Biochemist: What surface does this minibinder cover on its target, Genomic island nu Sa alpha2?

The target sequence is: MNTFHIALKRLPEEVQEMIMDKKLNDVLMYFMEHEVQDYYLMKYLSNIAHLKDEVEYHEMVASIYHFHFNYEVDAYDAAYYHYWRSLELTSFKDIELLEEFLQILDEPDFDIIEAENIEYIKNQIRLLKR

The 79-residue starting binder is: MTEEEKAEYRKRIVNLAEIAVENDKRRVAVYRKQLIQELKDAGEDTPEGLQAVEELLENIFEGALKRIGRHFGSIYNAV

In silico complex, binder last:
Amino acid sequence: MNTFHIALKRLPEEVQEMIMDKKLNDVLMYFMEHEVQDYYLMKYLSNIAHLKDEVEYHEMVASIYHFHFNYEVDAYDAAYYHYWRSLELTSFKDIELLEEFLQILDEPDFDIIEAENIEYIKNQIRLLKR
Amino acid sequence: MTEEEKAEYRKRIVNLAEIAVENDKRRVAVYRKQLIQELKDAGEDTPEGLQAVEELLENIFEGALKRIGRHFGSIYNAV
Repeated sequence: MNTFHIALKRLPEEVQEMIMDKKLNDVLMYFMEHEVQDYYLMKYLSNIAHLKDEVEYHEMVASIYHFHFNYEVDAYDAAYYHYWRSLELTSFKDIELLEEFLQILDEPDFDIIEAENIEYIKNQIRLLKR
Repeated sequence: MTEEEKAEYRKRIVNLAEIAVENDKRRVAVYRKQLIQELKDAGEDTPEGLQAVEELLENIFEGALKRIGRHFGSIYNAV
């Protein structure tokens, strides 16, 4: 049994099926509608996102941290990591992701983000719009 | 999906946006307590300091509402 399968099997069965079917927005809906309180499940989802290492998996995980578990002490740091990985995976060339990233930086919970990273994103947007 | 199934799915997305707003109100309440305590520790819990905290939180919450609307609006429109 590989590492992906081990992480997947720790999740609720409906979530397992959603992930296998690549219905990743449904995972967010499941967590919010069922008021899922088990924050440890995010460790398994994060592992899955790392193993797949694709934008849509990182966006799914980030959105659950950001909109469902957003009052957990480390949730915004975790969301930031996954949003940043999405930018890296697109080589900082996806204008929509870059602009969305800047919009979340107005929230106080992202206060740990370095000013140089913010300036880099702004410069990338300026370069891509020329 | 049938049109009835799409309509029900859209209602779920609207409900999710409402849940997200309530979660963010809880988060802002935690921030308010923290920021006010920081003002007290600095001896700056004056009417001006407290007003600045409220203006910051209002601006932050308005930004959160816009992001919640865009995120769940995108999902809503994709149905």

Structural biologist: A mostly helical surface, with a hydrophobic patch formed by L28, M29, M32 and F67 and acidic residues such as D26 and E33. The binder's two helices also reach the target loops carrying N70, P108 and D109. The structures and binding effects are all computed, so treat them as plausible estimates, with no measurement behind them.

Biochemist: Let's compare each candidate with the best so far, the parent sequence. What does K33R do in binder helix 1?

Structural biologist: Computed binding stays about level. Neither lysine nor arginine keeps a contact with the target here, so the swap probably means little to the interface. The parent sequence keeps K33.

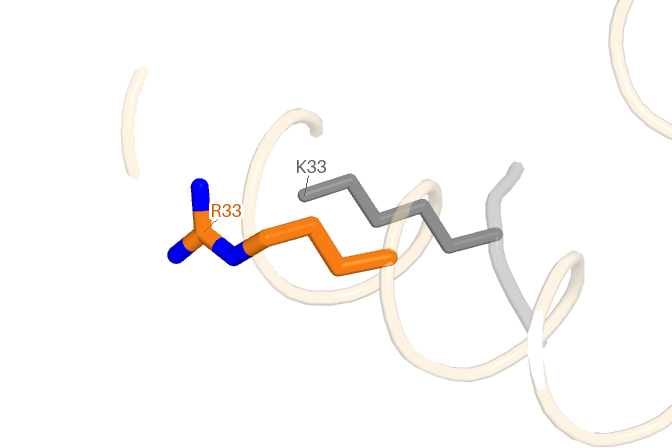
Binder mutation K33R, with no target residue near enough to draw; close-ups show old side chains in gray, new ones in orange and target residues in blue. Only one of the repeated predictions is pictured each time, with dashes for its possible hydrogen bonds; a bond that most other predictions lack is treated as absent in the text.

Biochemist: What about R12H with R27H, both in helix 1?

Structural biologist: Computed binding goes down, and both arginines stay. Binder R12 lies against target M29 and forms a salt bridge with E33, while binder R27 contacts target N70, hydrogen-bonds to Y76 and pairs with D109. The candidate cannot be placed reliably. Histidine, shorter and mostly neutral, probably cannot replace those salt bridges, though the two effects are inseparable here.

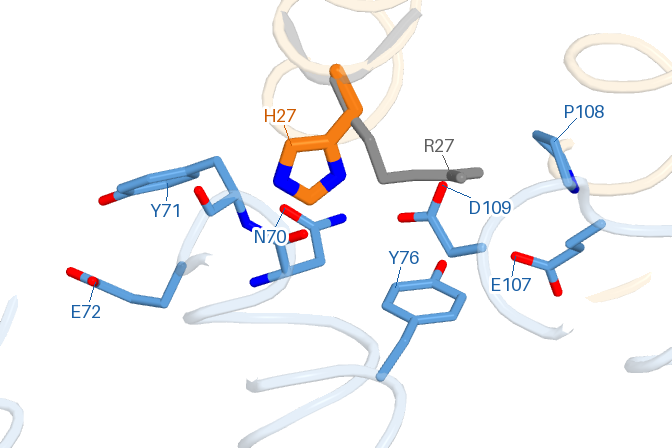
R27H overlaid on the parent pose, with target N70, Y71, E72, Y76, E107, P108 and D109.

Biochemist: And L16Y with Y31M, on the same helix?

Structural biologist: That pair sends computed binding down and is dropped. Binder L16 nestles against target M29 and M32, whereas binder Y31 has no lasting partner. Tyrosine may be too bulky beside the methionines, but the candidate's placement is uncertain and either mutation could contribute.

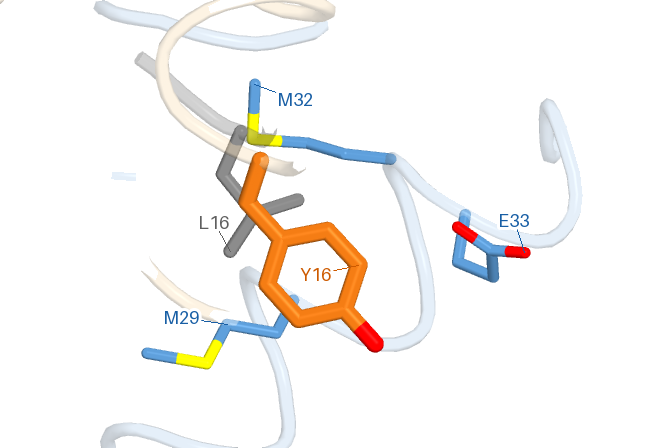
L16Y beside target M29, M32 and E33.

Biochemist: How does Y31R fare alone?

Structural biologist: Computed binding goes up, and R31 enters the parent sequence. Where tyrosine has no consistent contact, arginine just grazes target D109. Attraction to that acidic loop is a plausible reason, although so light a contact explains little. Meanwhile, binder R67 loses its hydrogen bond to target H66, and binder R70 its packing against target Q103.

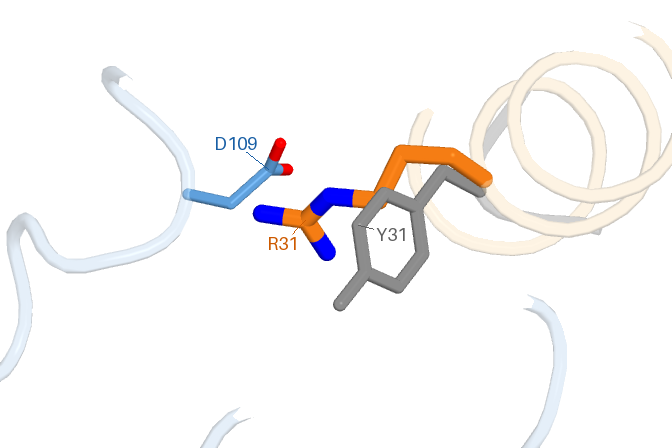
Y31R near target D109, with the old binder overlaid on the new pose.

Biochemist: What happens with R12D?

Structural biologist: Computed binding goes down sharply, so R12 stays. The arginine's salt bridge partner is target E33, and aspartate would offer that glutamate a like charge. No dependable bound arrangement emerges, which suggests that reversing the charge here is enough to disrupt the interface.

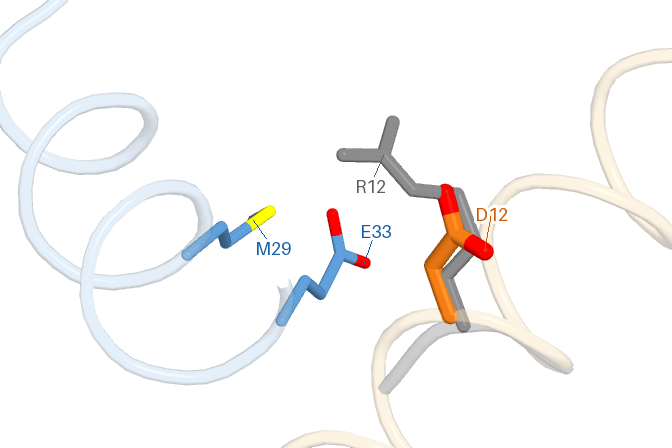
R12D overlaid on the parent pose, with target M29 and E33.

Biochemist: Suppose Q34M in helix 1 comes with N59Y in helix 2?

Structural biologist: There is little change in computed binding, and neither is kept. Binder Q34 brushes target V73, a contact methionine does not maintain. Binder Y59 rests against target P108, which asparagine only skims, and binder R70 gains packing and a hydrogen bond with target Q103. Added contacts need not bring a net gain.

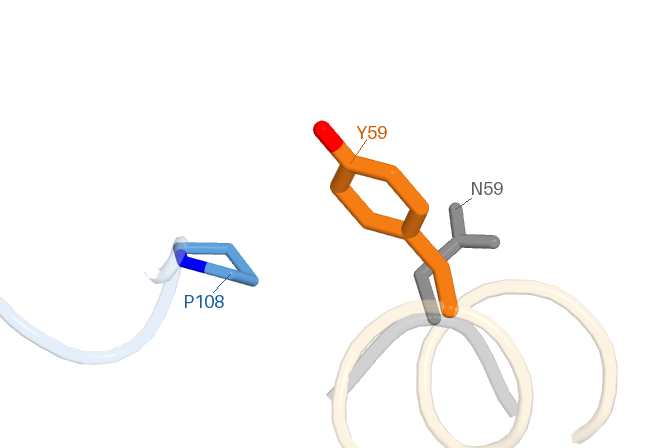
N59Y beside target P108.

Biochemist: What about R12V and A20T in helix 1?

Structural biologist: Computed binding goes a long way down, and the pair is set aside. Valine cannot reproduce the salt bridge from binder R12 to target E33. Binder A20 lightly touches target M32 and F67, where a branched, polar threonine might fit poorly. With no trustworthy placement for the candidate, both explanations are tentative.

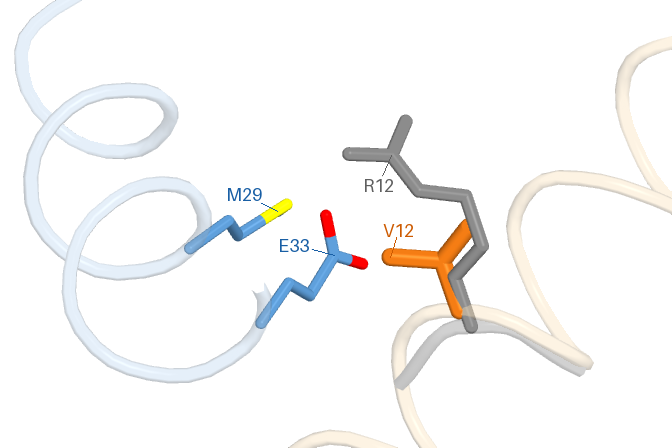
R12V overlaid on the parent pose, with target M29 and E33.

Biochemist: And R70F with F72Y, in helix 2?

Structural biologist: Down goes computed binding, steeply, leaving the parent sequence unchanged. Binder R70 hydrogen-bonds to the backbone of target Q103, which a phenylalanine side chain cannot do. Binder F72 sits against target L28, M32 and F67, where tyrosine's hydroxyl could be costly to bury. Either may matter, and the new contacts cannot be assigned with confidence.

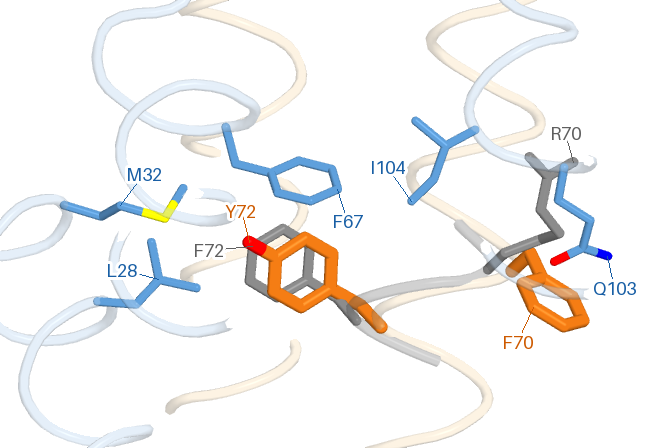
F72Y and R70F with target L28, M32, F67, Q103 and I104.

Biochemist: What comes of D24A in helix 1 plus S74K in helix 2?

Structural biologist: Computed binding goes up substantially, and both join the parent sequence. Binder S74 has no regular partner, but lysine reaches target E100 to form a salt bridge. Binder position 24 only grazes target N70, before and after. Nearby, though, binder N23 gains a hydrogen bond to the backbone of target H68, and its own backbone bonds to target N70. Binder R27 also bonds to that asparagine's backbone, while binder R67 loses packing against target I104. Both mutations make the binder less negative, which plausibly suits this acidic surface, but neither can take sole credit.

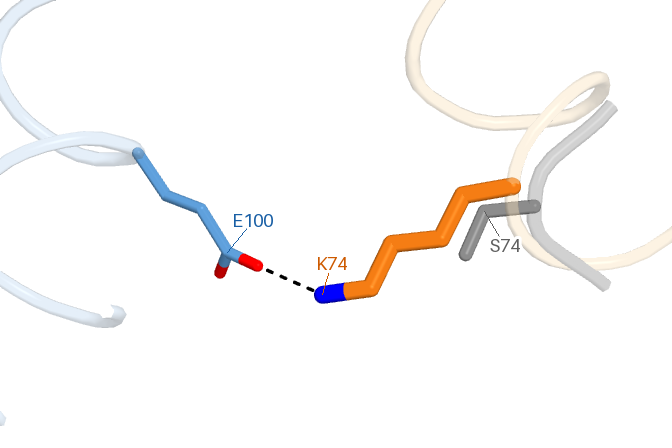
S74K beside target E100.

Biochemist: How about H71F in helix 2?

Structural biologist: Computed binding holds steady, so H71 remains. Histidine contacts target F67, and phenylalanine adds target L28 and S63, while binder R67 loses its packing against target E107. The more hydrophobic ring looks compatible with the patch but brings no clear advantage.

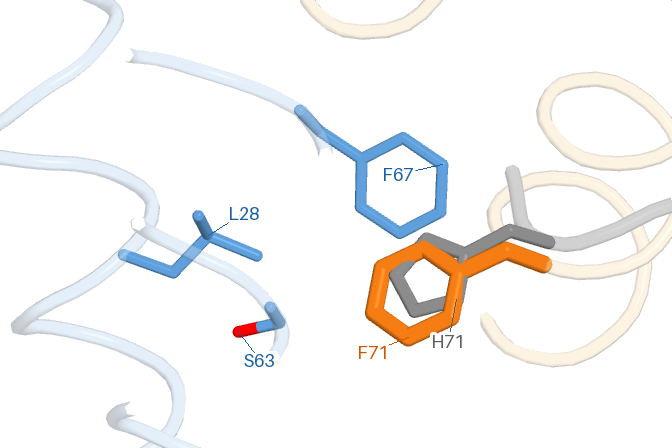
H71F with target L28, S63 and F67.

Biochemist: And R70K, next door?

Structural biologist: It leaves computed binding about the same and is not adopted. Lysine preserves both the packing against target Q103 and the salt bridge with D106, although binder N23 loses its bond to the target H68 backbone. Either long, positive side chain seems to serve.

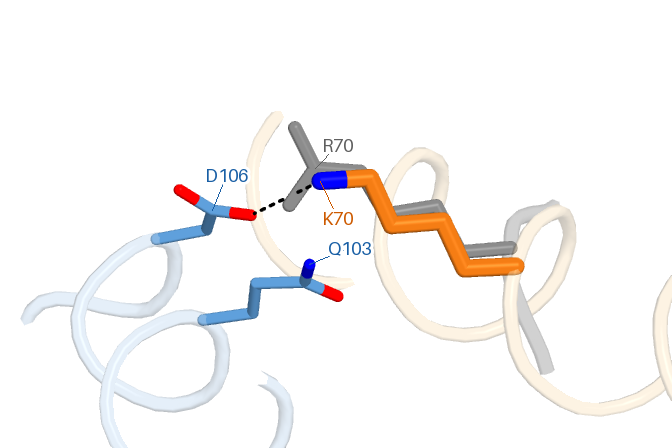
R70K with target Q103 and D106.

Biochemist: What do A64E and R70Y do together in helix 2?

Structural biologist: They bring computed binding down, and neither is carried forward. Binder A64 just meets target Y76 and E107; glutamate hydrogen-bonds to Y76 but puts its negative charge near E107. Binder Y70 lies against target E100 and Q103, giving up the salt bridge to D106, and binder K66 loses its packing and salt bridge with that aspartate too. Repulsion and lost charge pairs probably outweigh new packing elsewhere, on target I104 and N25.

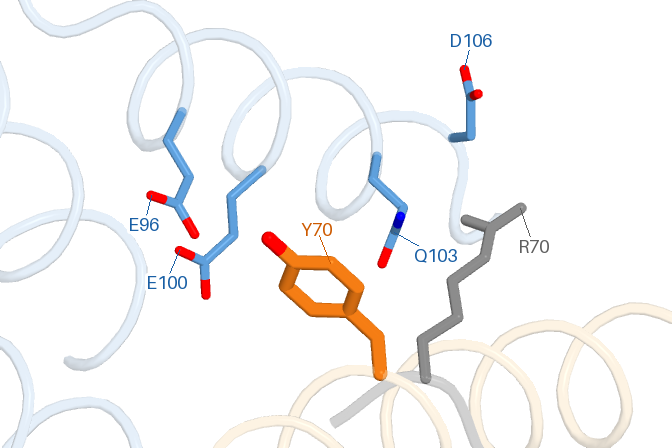
R70Y with target E96, E100, Q103 and D106.

Biochemist: Back in helix 1, what about R31G with Q34I?

Structural biologist: Computed binding goes down heavily, so the parent sequence stands. In it, binder R31 now packs against target D109 and forms a salt bridge with it, while binder Q34 skims target V73. Neither replacement holds a contact, and binder K66 lets go of target D106. Losing the arginine is a likely cause, given the Y31R result, though glycine may also loosen the helix and Q34I may contribute.

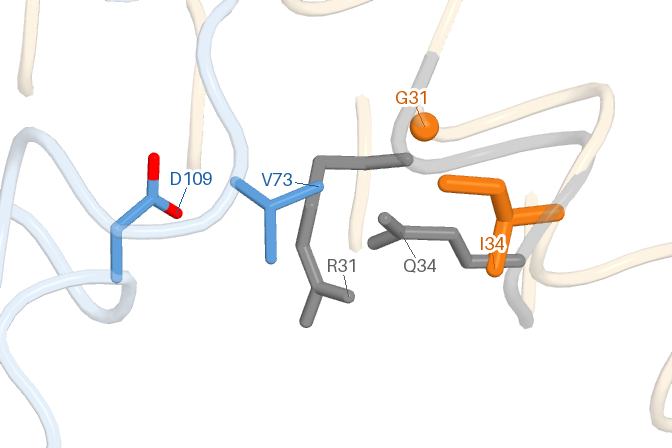
R31G and Q34I with target V73 and D109.

Biochemist: What does H71A do?

Structural biologist: Computed binding hardly moves, and the histidine is retained. Alanine still contacts target F67, as histidine does. Since phenylalanine also fares similarly, binder position 71 appears tolerant, with no particular need for a ring.

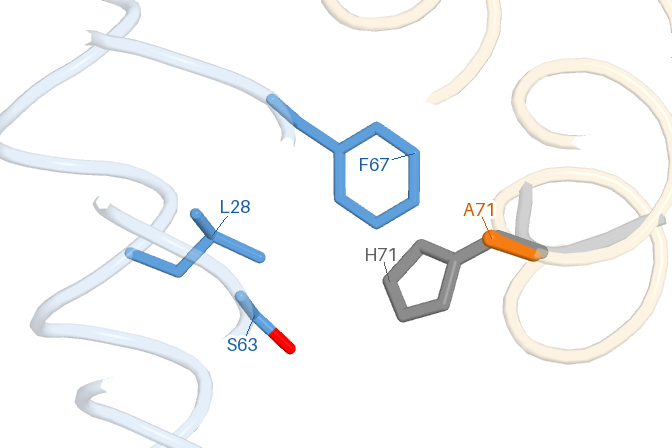
H71A with target L28, S63 and F67.

Biochemist: And A64H combined with F72W?

Structural biologist: With those, computed binding goes down, and both are discarded. Binder H64 trades alanine's faint contacts with target Y76 and E107 for packing and a hydrogen bond with D109. Binder W72 keeps target L28 and M32 but loses F67. Elsewhere, binder R67 gains a salt bridge to target E107, while binder Y9 and L56 lose packing against target M29 and P108, respectively. The larger side chains may shift how the helices sit, but their shares are unresolved.

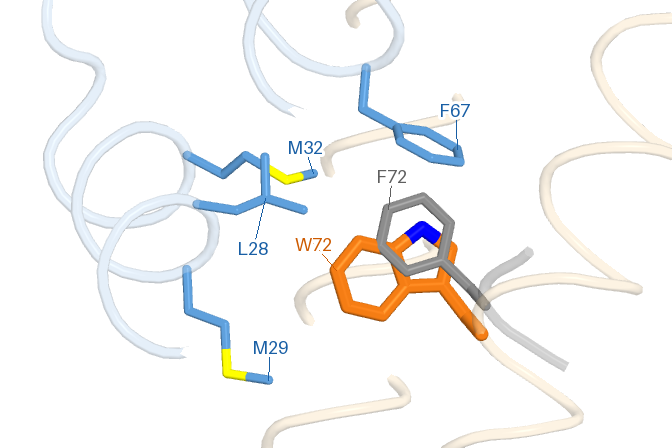
F72W with target L28, M29, M32 and F67.

Biochemist: What is the effect of A24E?

Structural biologist: Computed binding goes far down, so A24 stays. Glutamate hydrogen-bonds to target N70, which alanine merely brushes. Yet the backbone-mediated bonds from binder N23 and R27 to target H68 and N70 disappear, and gains at target D26, Y71 and Y76 evidently do not compensate. Those bonds are also absent with aspartate at binder position 24, suggesting that an acid there disturbs the fit against this loop.

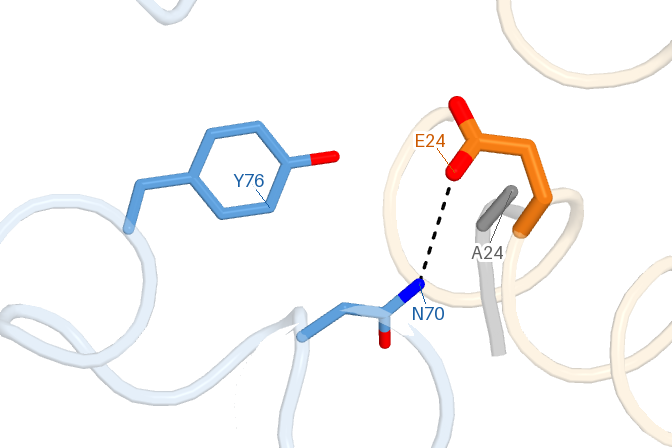
A24E with target N70 and Y76.

Biochemist: How does L16V in helix 1 fare with R67A in helix 2?

Structural biologist: Computed binding goes up, making this the parent sequence. Binder V16 keeps leucine's contacts with target M29, M32 and E33. Binder A67 still meets target F67 and E107 but gives up arginine's contacts with H66 and Q103. Binder Y9 gains a hydrogen bond to target D26, binder I13 settles against target M29, and binder R70 bonds to the target Q103 backbone, although binder K66 loses its salt bridge to target D106. Smaller side chains may let the helices seat better, but neither mutation is tested alone.

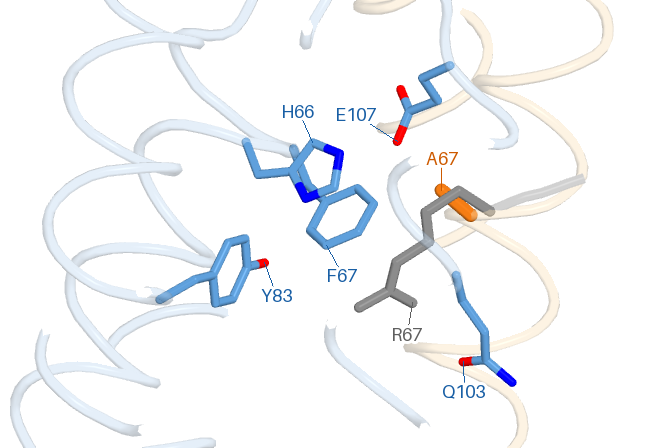
R67A with target H66, F67, Y83, Q103 and E107.

Biochemist: And K66M in helix 2?

Structural biologist: Computed binding is essentially unchanged, and K66 stays. Lysine rests against target D106, whereas methionine scarcely reaches it. With that salt bridge already absent from the parent sequence, removing the charge probably costs little.

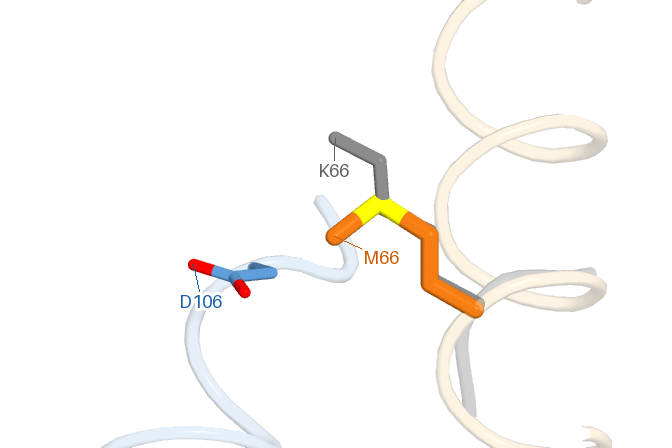
K66M beside target D106.

Biochemist: Which candidate comes out best overall?

Structural biologist: The one carrying L16V, D24A, Y31R, R67A and S74K, whose computed binding is far above that of the start and whose interface is predicted with confidence.

Its sequence is: MTEEEKAEYRKRIVNVAEIAVENAKRRVAVRRKQLIQELKDAGEDTPEGLQAVEELLENIFEGALKAIGRHFGKIYNAV

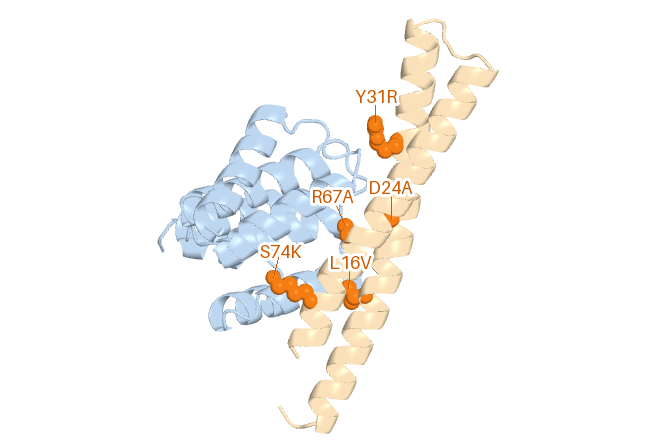
The final complex, with the target pale blue, the binder pale orange and side chains that differ from the start as orange spheres.

Biochemist: So what does this target want from a binder?

Structural biologist: The predictions favor a hydrophobic center flanked by long, positive side chains. Binder I13, V16, I19, I68 and F72 cover the target patch of L28, M29, M32 and F67, while binder L56 and I60 meet target P108. Around them, binder R12 pairs with target E33, R27 and R31 with target D109, arginine or lysine at 70 with target D106, and K74 with target E100. Binder N23 supplies hydrogen bonds around target N70, apparently helped by a small, neutral residue at binder position 24. Valine at 16 and alanine at 67 are favored as a pair, and binder positions 33, 66 and 71 tolerate the mutations tried.

The clearest things to avoid for predicted binding are acids at binder positions 12 and 24. Paired mutations also argue, less directly, against removing the positive charges at 27, 31 and 70 or adding bulk at 16, 20, 64 and 72.